The target, polyhydroxyalkanoic acid synthase from Methylobacterium (possibly one domain of it): MAKPLVVVIPYQIGRAEARRRIDARLGQGRDLVQKAGLTMQDPVWDGDTLAFVVGAMGQTVTGTIAVDDEAARVEVKLPMLLGMFSGKVGQVIADKGGELFAA

The starting binder, a nanobody: QVQLVESGGGLVQAGGSLRLSCAASRRTFSFLLMAWFRQAPGKEREFVAKIEWTDGSTTYGDSVKGRFTISRDKGKNTVYLQMDSLKPEDTAVYYCAAGLRNYGIRSPSGYYYWGQGTQVTVSS

Predicted starting complex, target first:
């Protein structure tokens, strides 16, 4: 099995506020993905874990955001063809997550 | 707040062994991995070894491979570095670090939490 890209984003705002901020941004995130010519299925919560799917031209990127009291754990499965971008994708996630969860 | 505390450093003769420990003060969320770096005077911080917290997989720097062993005790939130066949070139301050991402693991910039360091001196 391919090992997913994993980024942990620490925060002090708590689980409930982190989840609220994620929910508040879901529409904006979907719109940005669609504007870039990509597809995005509606994200789905299972407990405190949000699942998402982004697609482009036969490639599928799946992922989860697991929300906990002190951090969010983001896991992203990149197709083998996109593996070379894992560092950049990870950095974007860390940067945007840090901004989203800033006090 | 997570704090990392190293111990086990000291003076040892070439060919000898030391075991370093690094304890994390709390685990309110999982680290992805922990690592050891070292820095000799006038040199850049050098990657020594890392261990992924969940599956235990390890990676070693070329200069220590075969001589050093990293391990962890999940129950004690502690990582260890067993250093065998020590050489004067291993003399450095050894730093424990904890990572929150699973890429860029050989660079100091890939690590979020750092200990204060413990001195290891290998005499000839």
């Amino acid at each position: 099995m391919a090992k997913p890209l994993v980024v942990v984003i620490p925060y002090q705002i708590g689980r409930a506020e982190a989840r609220r901020r994620i929910d508040a941004r879901l529409g904006q995130g979907r719109d940005l993905v669609q504007k870039a010519g990509l597809t995005m299925q509606d994200p789905v919560w299972d407990g405190d874990t949000l699942a998402f799917v982004v697609g482009a031209m036969g490639q599928t990127v799946t992922g989860t955001i697991a929300v906990d009291d002190e951090a969010a754990r983001v896991e992203v499965k990149l197709p083998m063809l996109l593996g070379m971008f894992s560092g950049k994708v990870g950095q974007v996630i860390a940067d945007k997550g840090g901004e989203l969860f800033a006090a | 707040q997570v704090q990392l505390v190293e111990s086990g450093g000291g003076l040892v003769q070439a060919g000898g062994s030391l075991r370093l420990s690094c304890a994390a003060s709390r685990r309110t969320f999982s680290f992805l991995l922990m690592a050891w770096f070292r820095q000799a005077p006038g040199k850049e911080r050098e990657f020594v070894a890392k261990i992924e917290w969940t599956d235990g997989s390890t990676t070693y720097g070329d200069s220590v491979k075969g001589r050093f062993t990293i391990s962890r005790d999940k129950g004690k939130n502690t990582v260890y570095l067993q250093m065998d066949s020590l050489k004067p070139e291993d003399t450095a301050v050894y730093y424990c670090a904890a990572g929150l991402r699973n890429y860029g693991i050989r660079s100091p910039s890939g690590y979020y939490y750092w200990g204060q360091g413990t001195q290891v001196t290998v005499s000839s």

The site centres on a target strand running from Leu5 through Val8 to Pro10. Around it lie the target's loop residues Lys3, Pro4 and Glu70, strand residues Ala71 and Arg73, and a helix bearing Gly87 and Gly90.

All structures and outcomes are computed rather than measured, with each effect judged by comparing modelled interfaces. Numbering is sequential along each chain, and residues below belong to the binder unless marked as the target's. Each variant is built on the baseline, the best design so far, and replaces it only by outranking it.

What verdict would you give F29L with N102L?

Prediction: Unfavourable; binding goes down. In the baseline, Phe29 in CDR1 rests against target Ala71, while Asn102 in CDR3 hydrogen-bonds to the backbone of target Pro4 and Val6. Leucine's side chain cannot make such bonds, a plausible cost, though the variant cannot be placed reliably on the target.

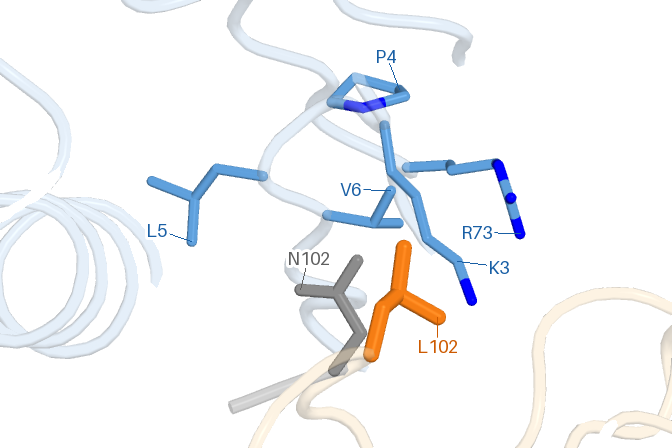
N102L on the earlier pose, with the old side chain gray, the new one orange and target residues, including Pro4 and Val6, blue. Each close-up shows one of several predicted models, with close polar atoms joined by dashes; the description keeps to bonds found in a majority of the models.

Does combining S30W, L100Y, N102M and Y112E enhance binding?

Prediction: No, it reduces binding. Ser30 only grazes target Val8, but Leu100 and Tyr112 both lean on target Pro10. The new contacts are uncertain. Added bulk and charge may suit this nonpolar patch poorly, and methionine lacks the amide of Asn102.

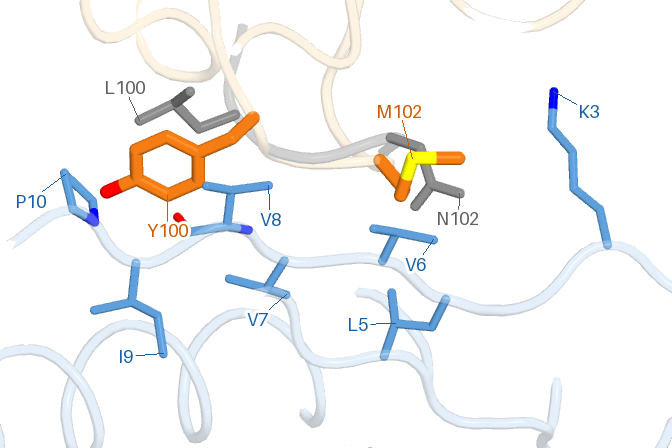
N102M and L100Y on the earlier pose, along target Leu5 to Pro10.

Is the variant with R26Y, E52W, D55N and N102R going to bind worse?

Prediction: Yes, worse. Glu52 and Asp55 in CDR2 form salt bridges with target Lys3, while Arg26 brushes target Glu70. No dependable pose emerges, but removing both acids and putting arginine at 102 probably makes the lysine less welcome.

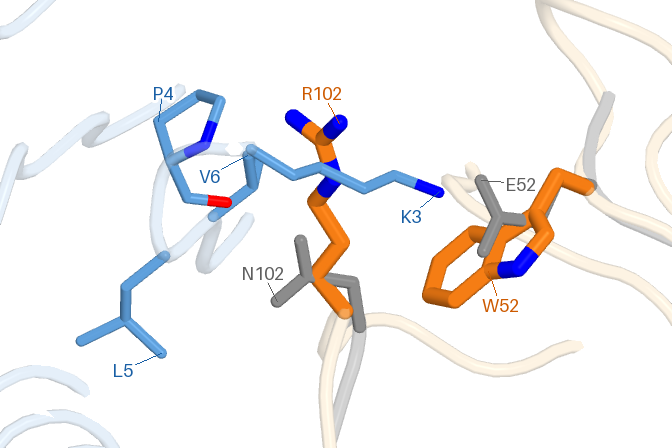
N102R and E52W on the earlier pose, near target Lys3 to Val6.

Does E52D with I105T favour binding or disfavour it?

Prediction: Favours it, and both swaps enter the baseline. The shorter Asp52 keeps the salt bridge to target Lys3, and position 105 in CDR3 has no lasting target contact before or after. The contacts do not explain the gain.

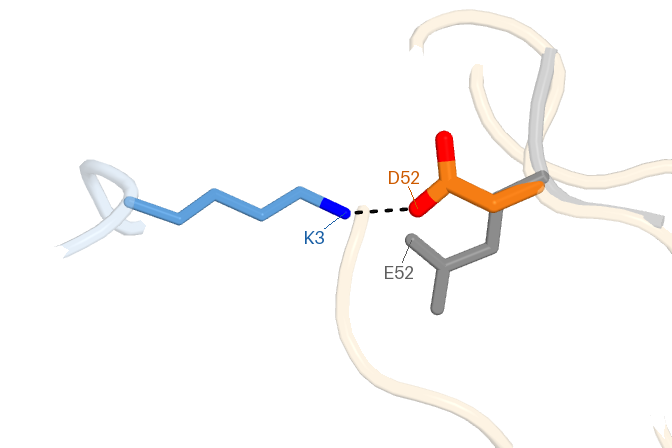
E52D beside target Lys3, with the old binder laid onto the new pose.

How would you rate L32F, D52E, L100Y and R101S together?

Prediction: Very unfavourable; binding falls sharply. Leu32 in CDR1 sits against target Val6 and Val8, Leu100 covers target Val8 and Pro10, and Arg101 hydrogen-bonds to target Gln91. Aromatic rings may crowd the strand, but with the pose unresolved, no single swap can be blamed.

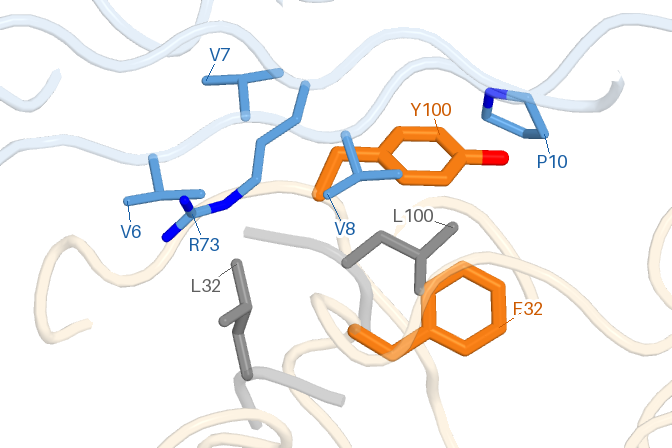
L100Y and L32F near target Val6, Val8 and Pro10.

Does L32F with D52W strengthen binding?

Prediction: No, it greatly weakens binding. Tryptophan cannot replace the charge that Asp52 offers target Lys3, and phenylalanine again enlarges the side chain facing target Val6 and Val8. Either could explain why the variant finds no convincing placement.

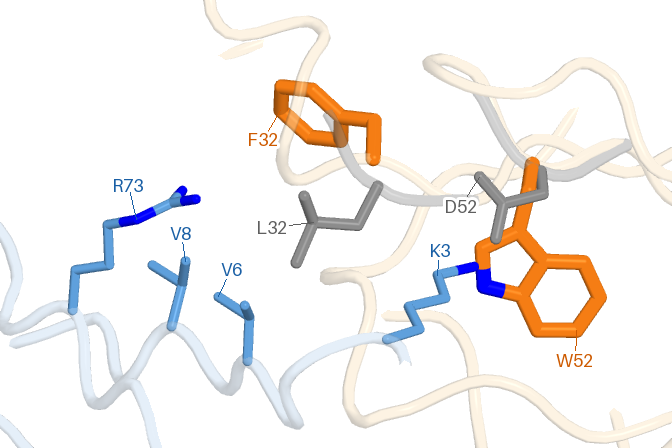
L32F and D52W on the earlier pose, near target Lys3, Val6 and Val8.

Will D52S with N102K bind worse?

Prediction: Yes, far worse. Serine removes the acid paired with target Lys3, and lysine replaces the amide that reaches the backbone of target Pro4 and Val6. The new arrangement is unclear, though repulsion between the lysines could contribute.

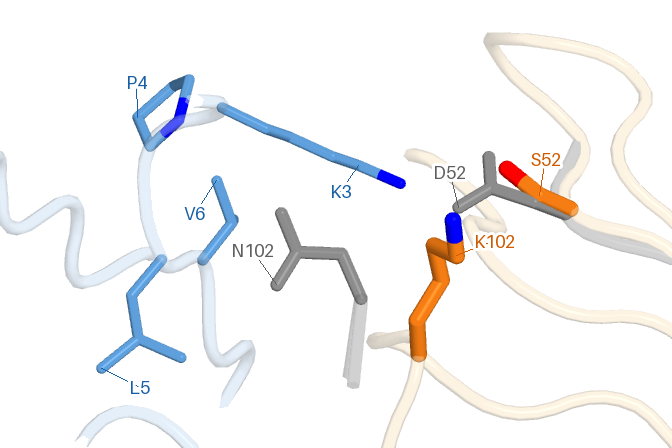
N102K and D52S on the earlier pose, beside target Lys3 to Val6.

Do L100Y and N102S help binding or hinder it?

Prediction: They hinder it severely. Leu100 and Asn102 pair backbone to backbone with target Val8 and Val6 respectively, as neighbouring strands do in a sheet. The variant lacks a trustworthy pose, suggesting that this pairing also needs well-fitting side chains.

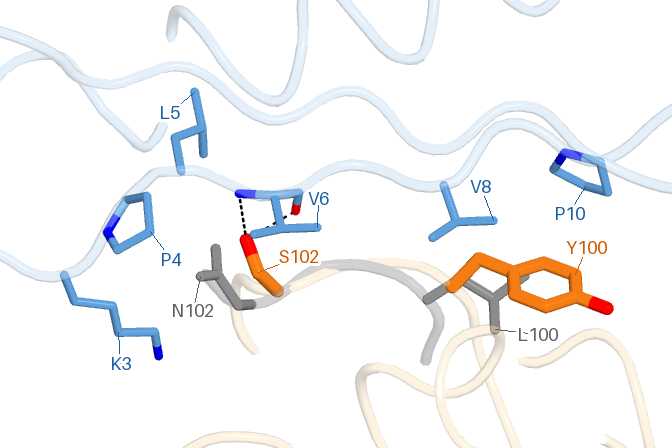
N102S and L100Y near target Pro4, Val6, Val8 and Pro10.

What is your verdict on N102S with R106S?

Prediction: Strongly unfavourable; binding drops steeply. Arg106 in CDR3 has no regular target contact, so suspicion falls on losing Asn102. Serine may be too short to reach the backbone of target Pro4 and Val6, although its placement is uncertain and an indirect effect of R106S remains possible.

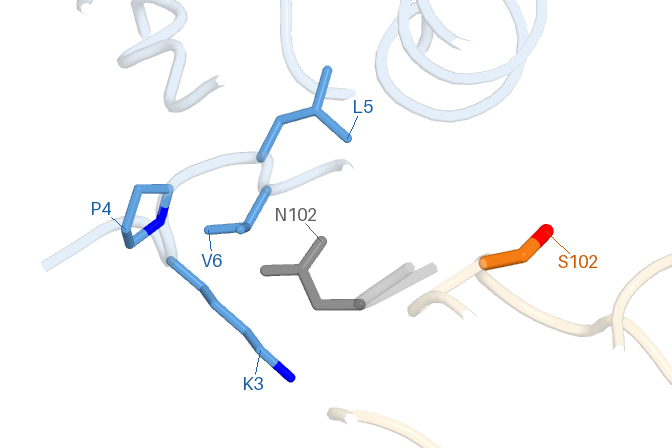
N102S on the earlier pose, beside target Pro4, Leu5 and Val6.

Does F29P with L100F improve binding?

Prediction: No, it reduces binding. In this baseline Phe29 meets target Val8 and Ala71, and Leu100 shares that valine. Proline may cover less of the patch, while phenylalanine may fit poorly at 100. The variant's contacts are too uncertain to tell.

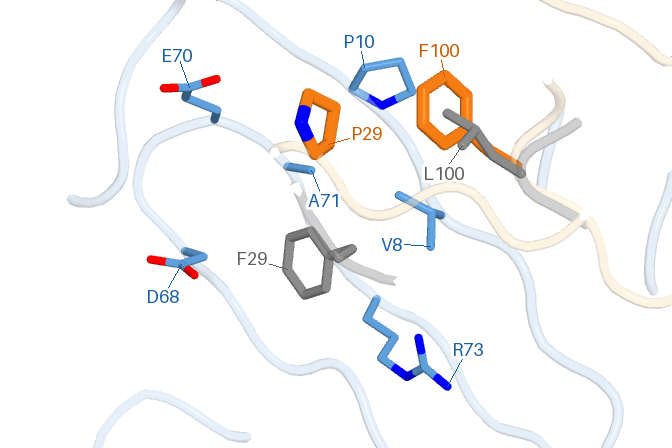
L100F and F29P near target Val8, Pro10 and Ala71.

Is F29H with L32V going to weaken binding?

Prediction: Yes, greatly. Histidine is more polar than the ring lying against target Val8 and Ala71, and valine branches closer to the backbone than the leucine facing target Val6 and Val8. A poorer nonpolar fit is plausible, but no firm pose confirms it.

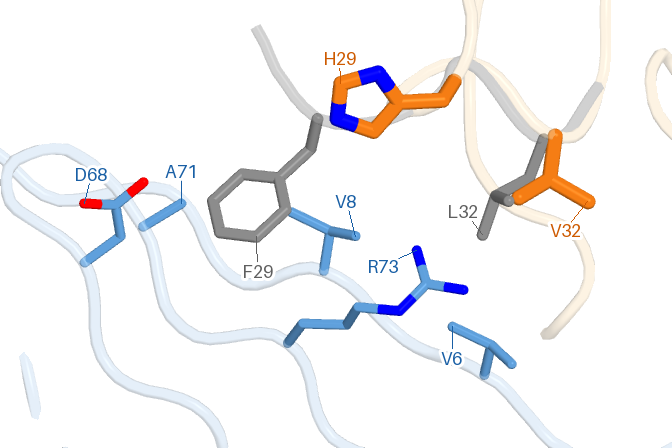
F29H and L32V on the earlier pose, near target Val6, Val8 and Ala71.

Does R101G with Y112D favour binding or disfavour it?

Prediction: Neither, it seems, so the baseline stays. Gly101 gives up the hydrogen bond to target Gln91 and only skims target Val6 and Val7, while Asp112 loses touch with target Pro10. Tyr103 trades its hydrogen bonds to the backbone of target Gly90 and Gln91 for packing against target Val7 and Gln91, which may compensate.

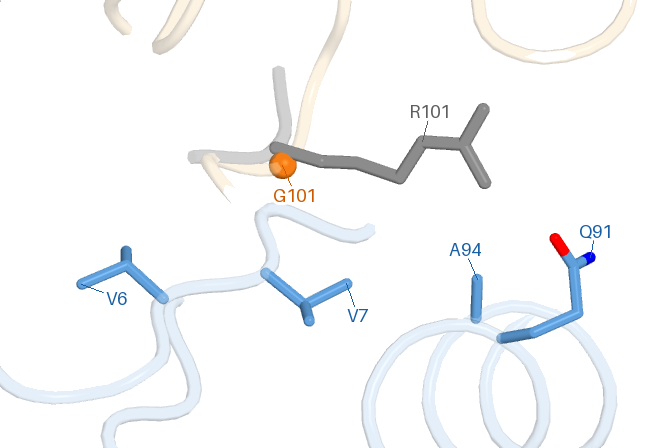
R101G near target Val6, Val7 and Gln91.

How would you judge F29T with L32Y?

Prediction: Unfavourable; binding declines. Threonine offers target Val8 and Ala71 less nonpolar surface than Phe29 does, and tyrosine may be too large for the place Leu32 fills over target Val6 and Val8. How this variant would sit remains unsettled.

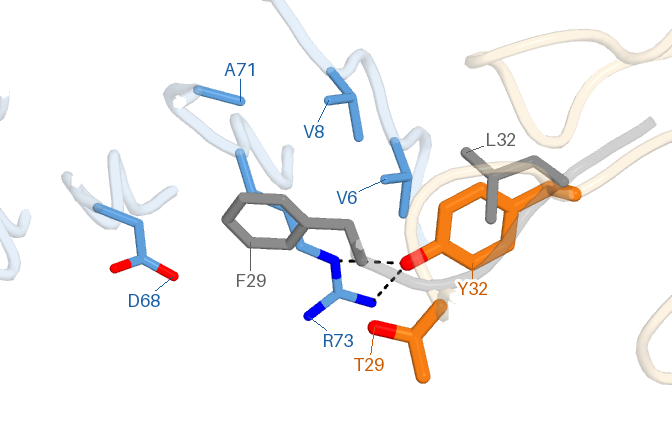
L32Y and F29T near target Val6, Val8 and Ala71.

Does L32P with Y103I enhance binding?

Prediction: Yes, it enhances binding, and both swaps join the baseline. Pro32 keeps leucine's contacts with target Val6 and Val8. Ile103 still meets target Leu5 and now touches target Gly87, giving up tyrosine's contacts with target Gly90 and Gln91, hydrogen bonds included.

Elsewhere, Ser30 gains a backbone hydrogen bond to target Arg73, Asp52 settles against target Lys3, and Arg101 against target Gly90. Proline may steady CDR1, and compact isoleucine may suit the helix's glycine face, but their contributions cannot be separated.

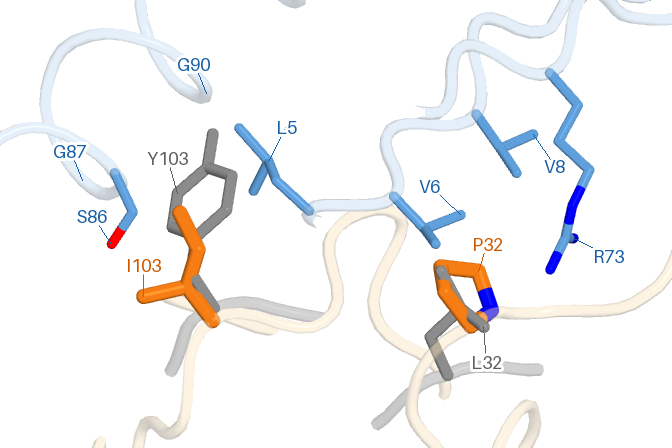
Y103I and L32P near target Leu5, Val6, Val8 and Gly87.

Will R101N with G104N bind worse?

Prediction: Yes, much worse. Arg101 lies against target Val7 and Gly90, whereas Gly104 makes no persistent contact. The variant's pose is unresolved. Glycine permits unusual backbone angles, so replacing it might distort CDR3, but this pair does not isolate that effect.

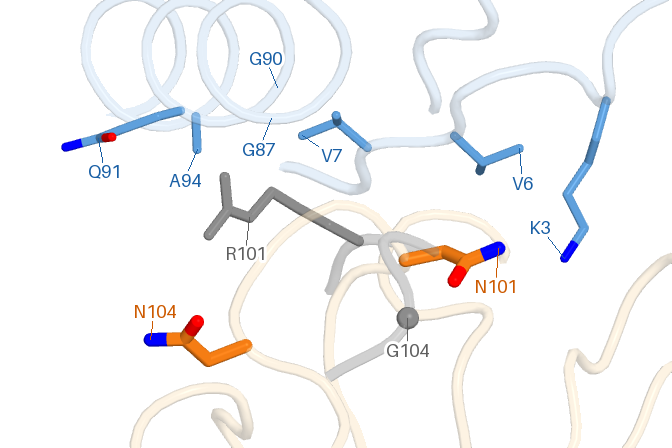
R101N and G104N on the earlier pose, near target Lys3, Val7 and Gly90.

Do T54N and D55I work for binding or against it?

Prediction: Heavily against it. In CDR2, Thr54 lightly contacts target Val6 and Arg73, and Asp55 forms a salt bridge with target Lys3. No reliable new contacts emerge, but exchanging an acid for a hydrocarbon beside that lysine could be costly.

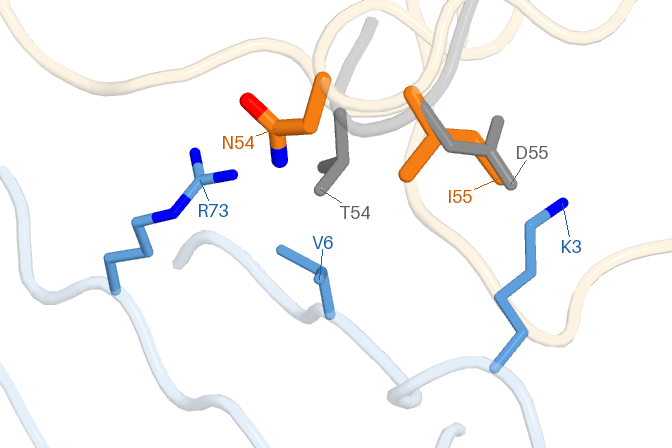
T54N and D55I on the earlier pose, near target Lys3, Val6 and Arg73.

What verdict would you give F29R, D55T, R101D and Y113K?

Prediction: Very unfavourable; binding goes far down. Charged arginine replaces the ring on target Val8 and Ala71, an acid facing target Lys3 disappears, and another appears at the position beside target Val7. Tyr113 only brushes target Pro10. Without a credible pose, mismatched charge is just one possible explanation.

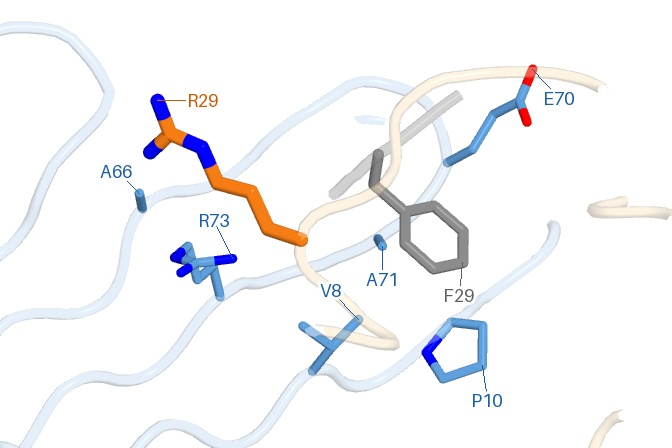
F29R on the earlier pose, near target Val8, Ala71 and Arg73.

Does combining S30T, R101N, R106L and Y112T enhance binding?

Prediction: Yes, greatly, and all four swaps are kept. Thr30 preserves the backbone hydrogen bond to target Arg73. Asn101 stays against target Val7 but leaves target Gly90, which Ile103 now reaches, while Thr28 loses its packing against target Glu70. Positions 106 and 112 have no stable target contact before or after.

These small shifts do not explain so large a gain. They do show that R101N can be accommodated, which points to G104N as the likelier problem in their earlier pairing.

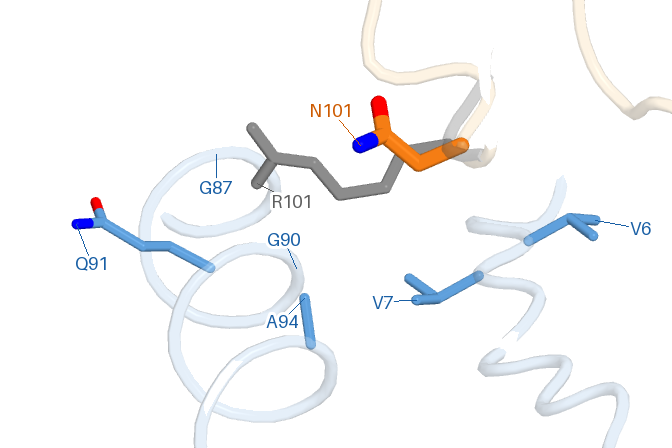
R101N near target Val7, Gly87 and Gly90.

The best design overall carries S30T, L32P, E52D, R101N, Y103I, I105T, R106L and Y112T. It is predicted to bind far better than the start, with moderate confidence in its modelled interface.

Its sequence: QVQLVESGGGLVQAGGSLRLSCAASRRTFTFPLMAWFRQAPGKEREFVAKIDWTDGSTTYGDSVKGRFTISRDKGKNTVYLQMDSLKPEDTAVYYCAAGLNNIGTLSPSGYTYWGQGTQVTVSS

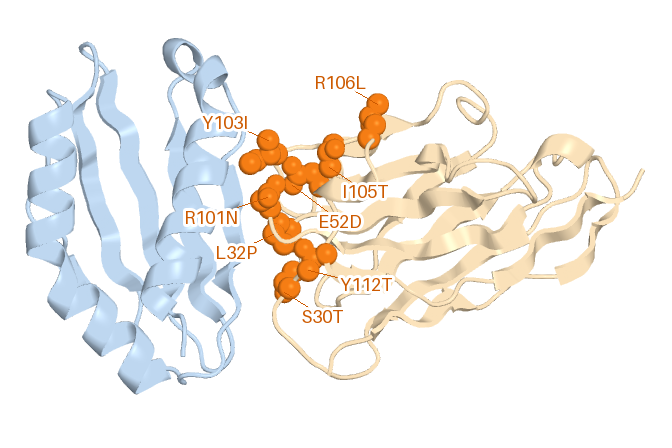
The final complex, with the target pale blue, the binder pale orange and side chains that differ from the start as orange spheres.

Against this target, the predictions favour a CDR3 that pairs with the strand backbone, with leucine at 100 covering target Val8 and Pro10 and asparagine at 102 bonding to target Pro4 and Val6. Around that core they favour well-fitted nonpolar side chains: Phe29 against target Val8, Pro10 and Ala71, Pro32 over target Val6 and Val8, and Ile103 between target Leu5 and the helix glycines.

Polar contacts complete the modelled site. Asp52 pairs with target Lys3, Arg26 and Thr28 engage target Glu70, and Thr30 makes a backbone bond to target Arg73. Asp55 also looks worth keeping, although its salt bridge is not among the final contacts. Positions 101 and 112 are more tolerant.

The predictions disfavour variants that replace Asn102 or Phe29, put aromatic rings at 32 or 100, or remove the CDR2 acids, and they suggest caution with Gly104. Every variant combines swaps, so these preferences are inferred from patterns across them.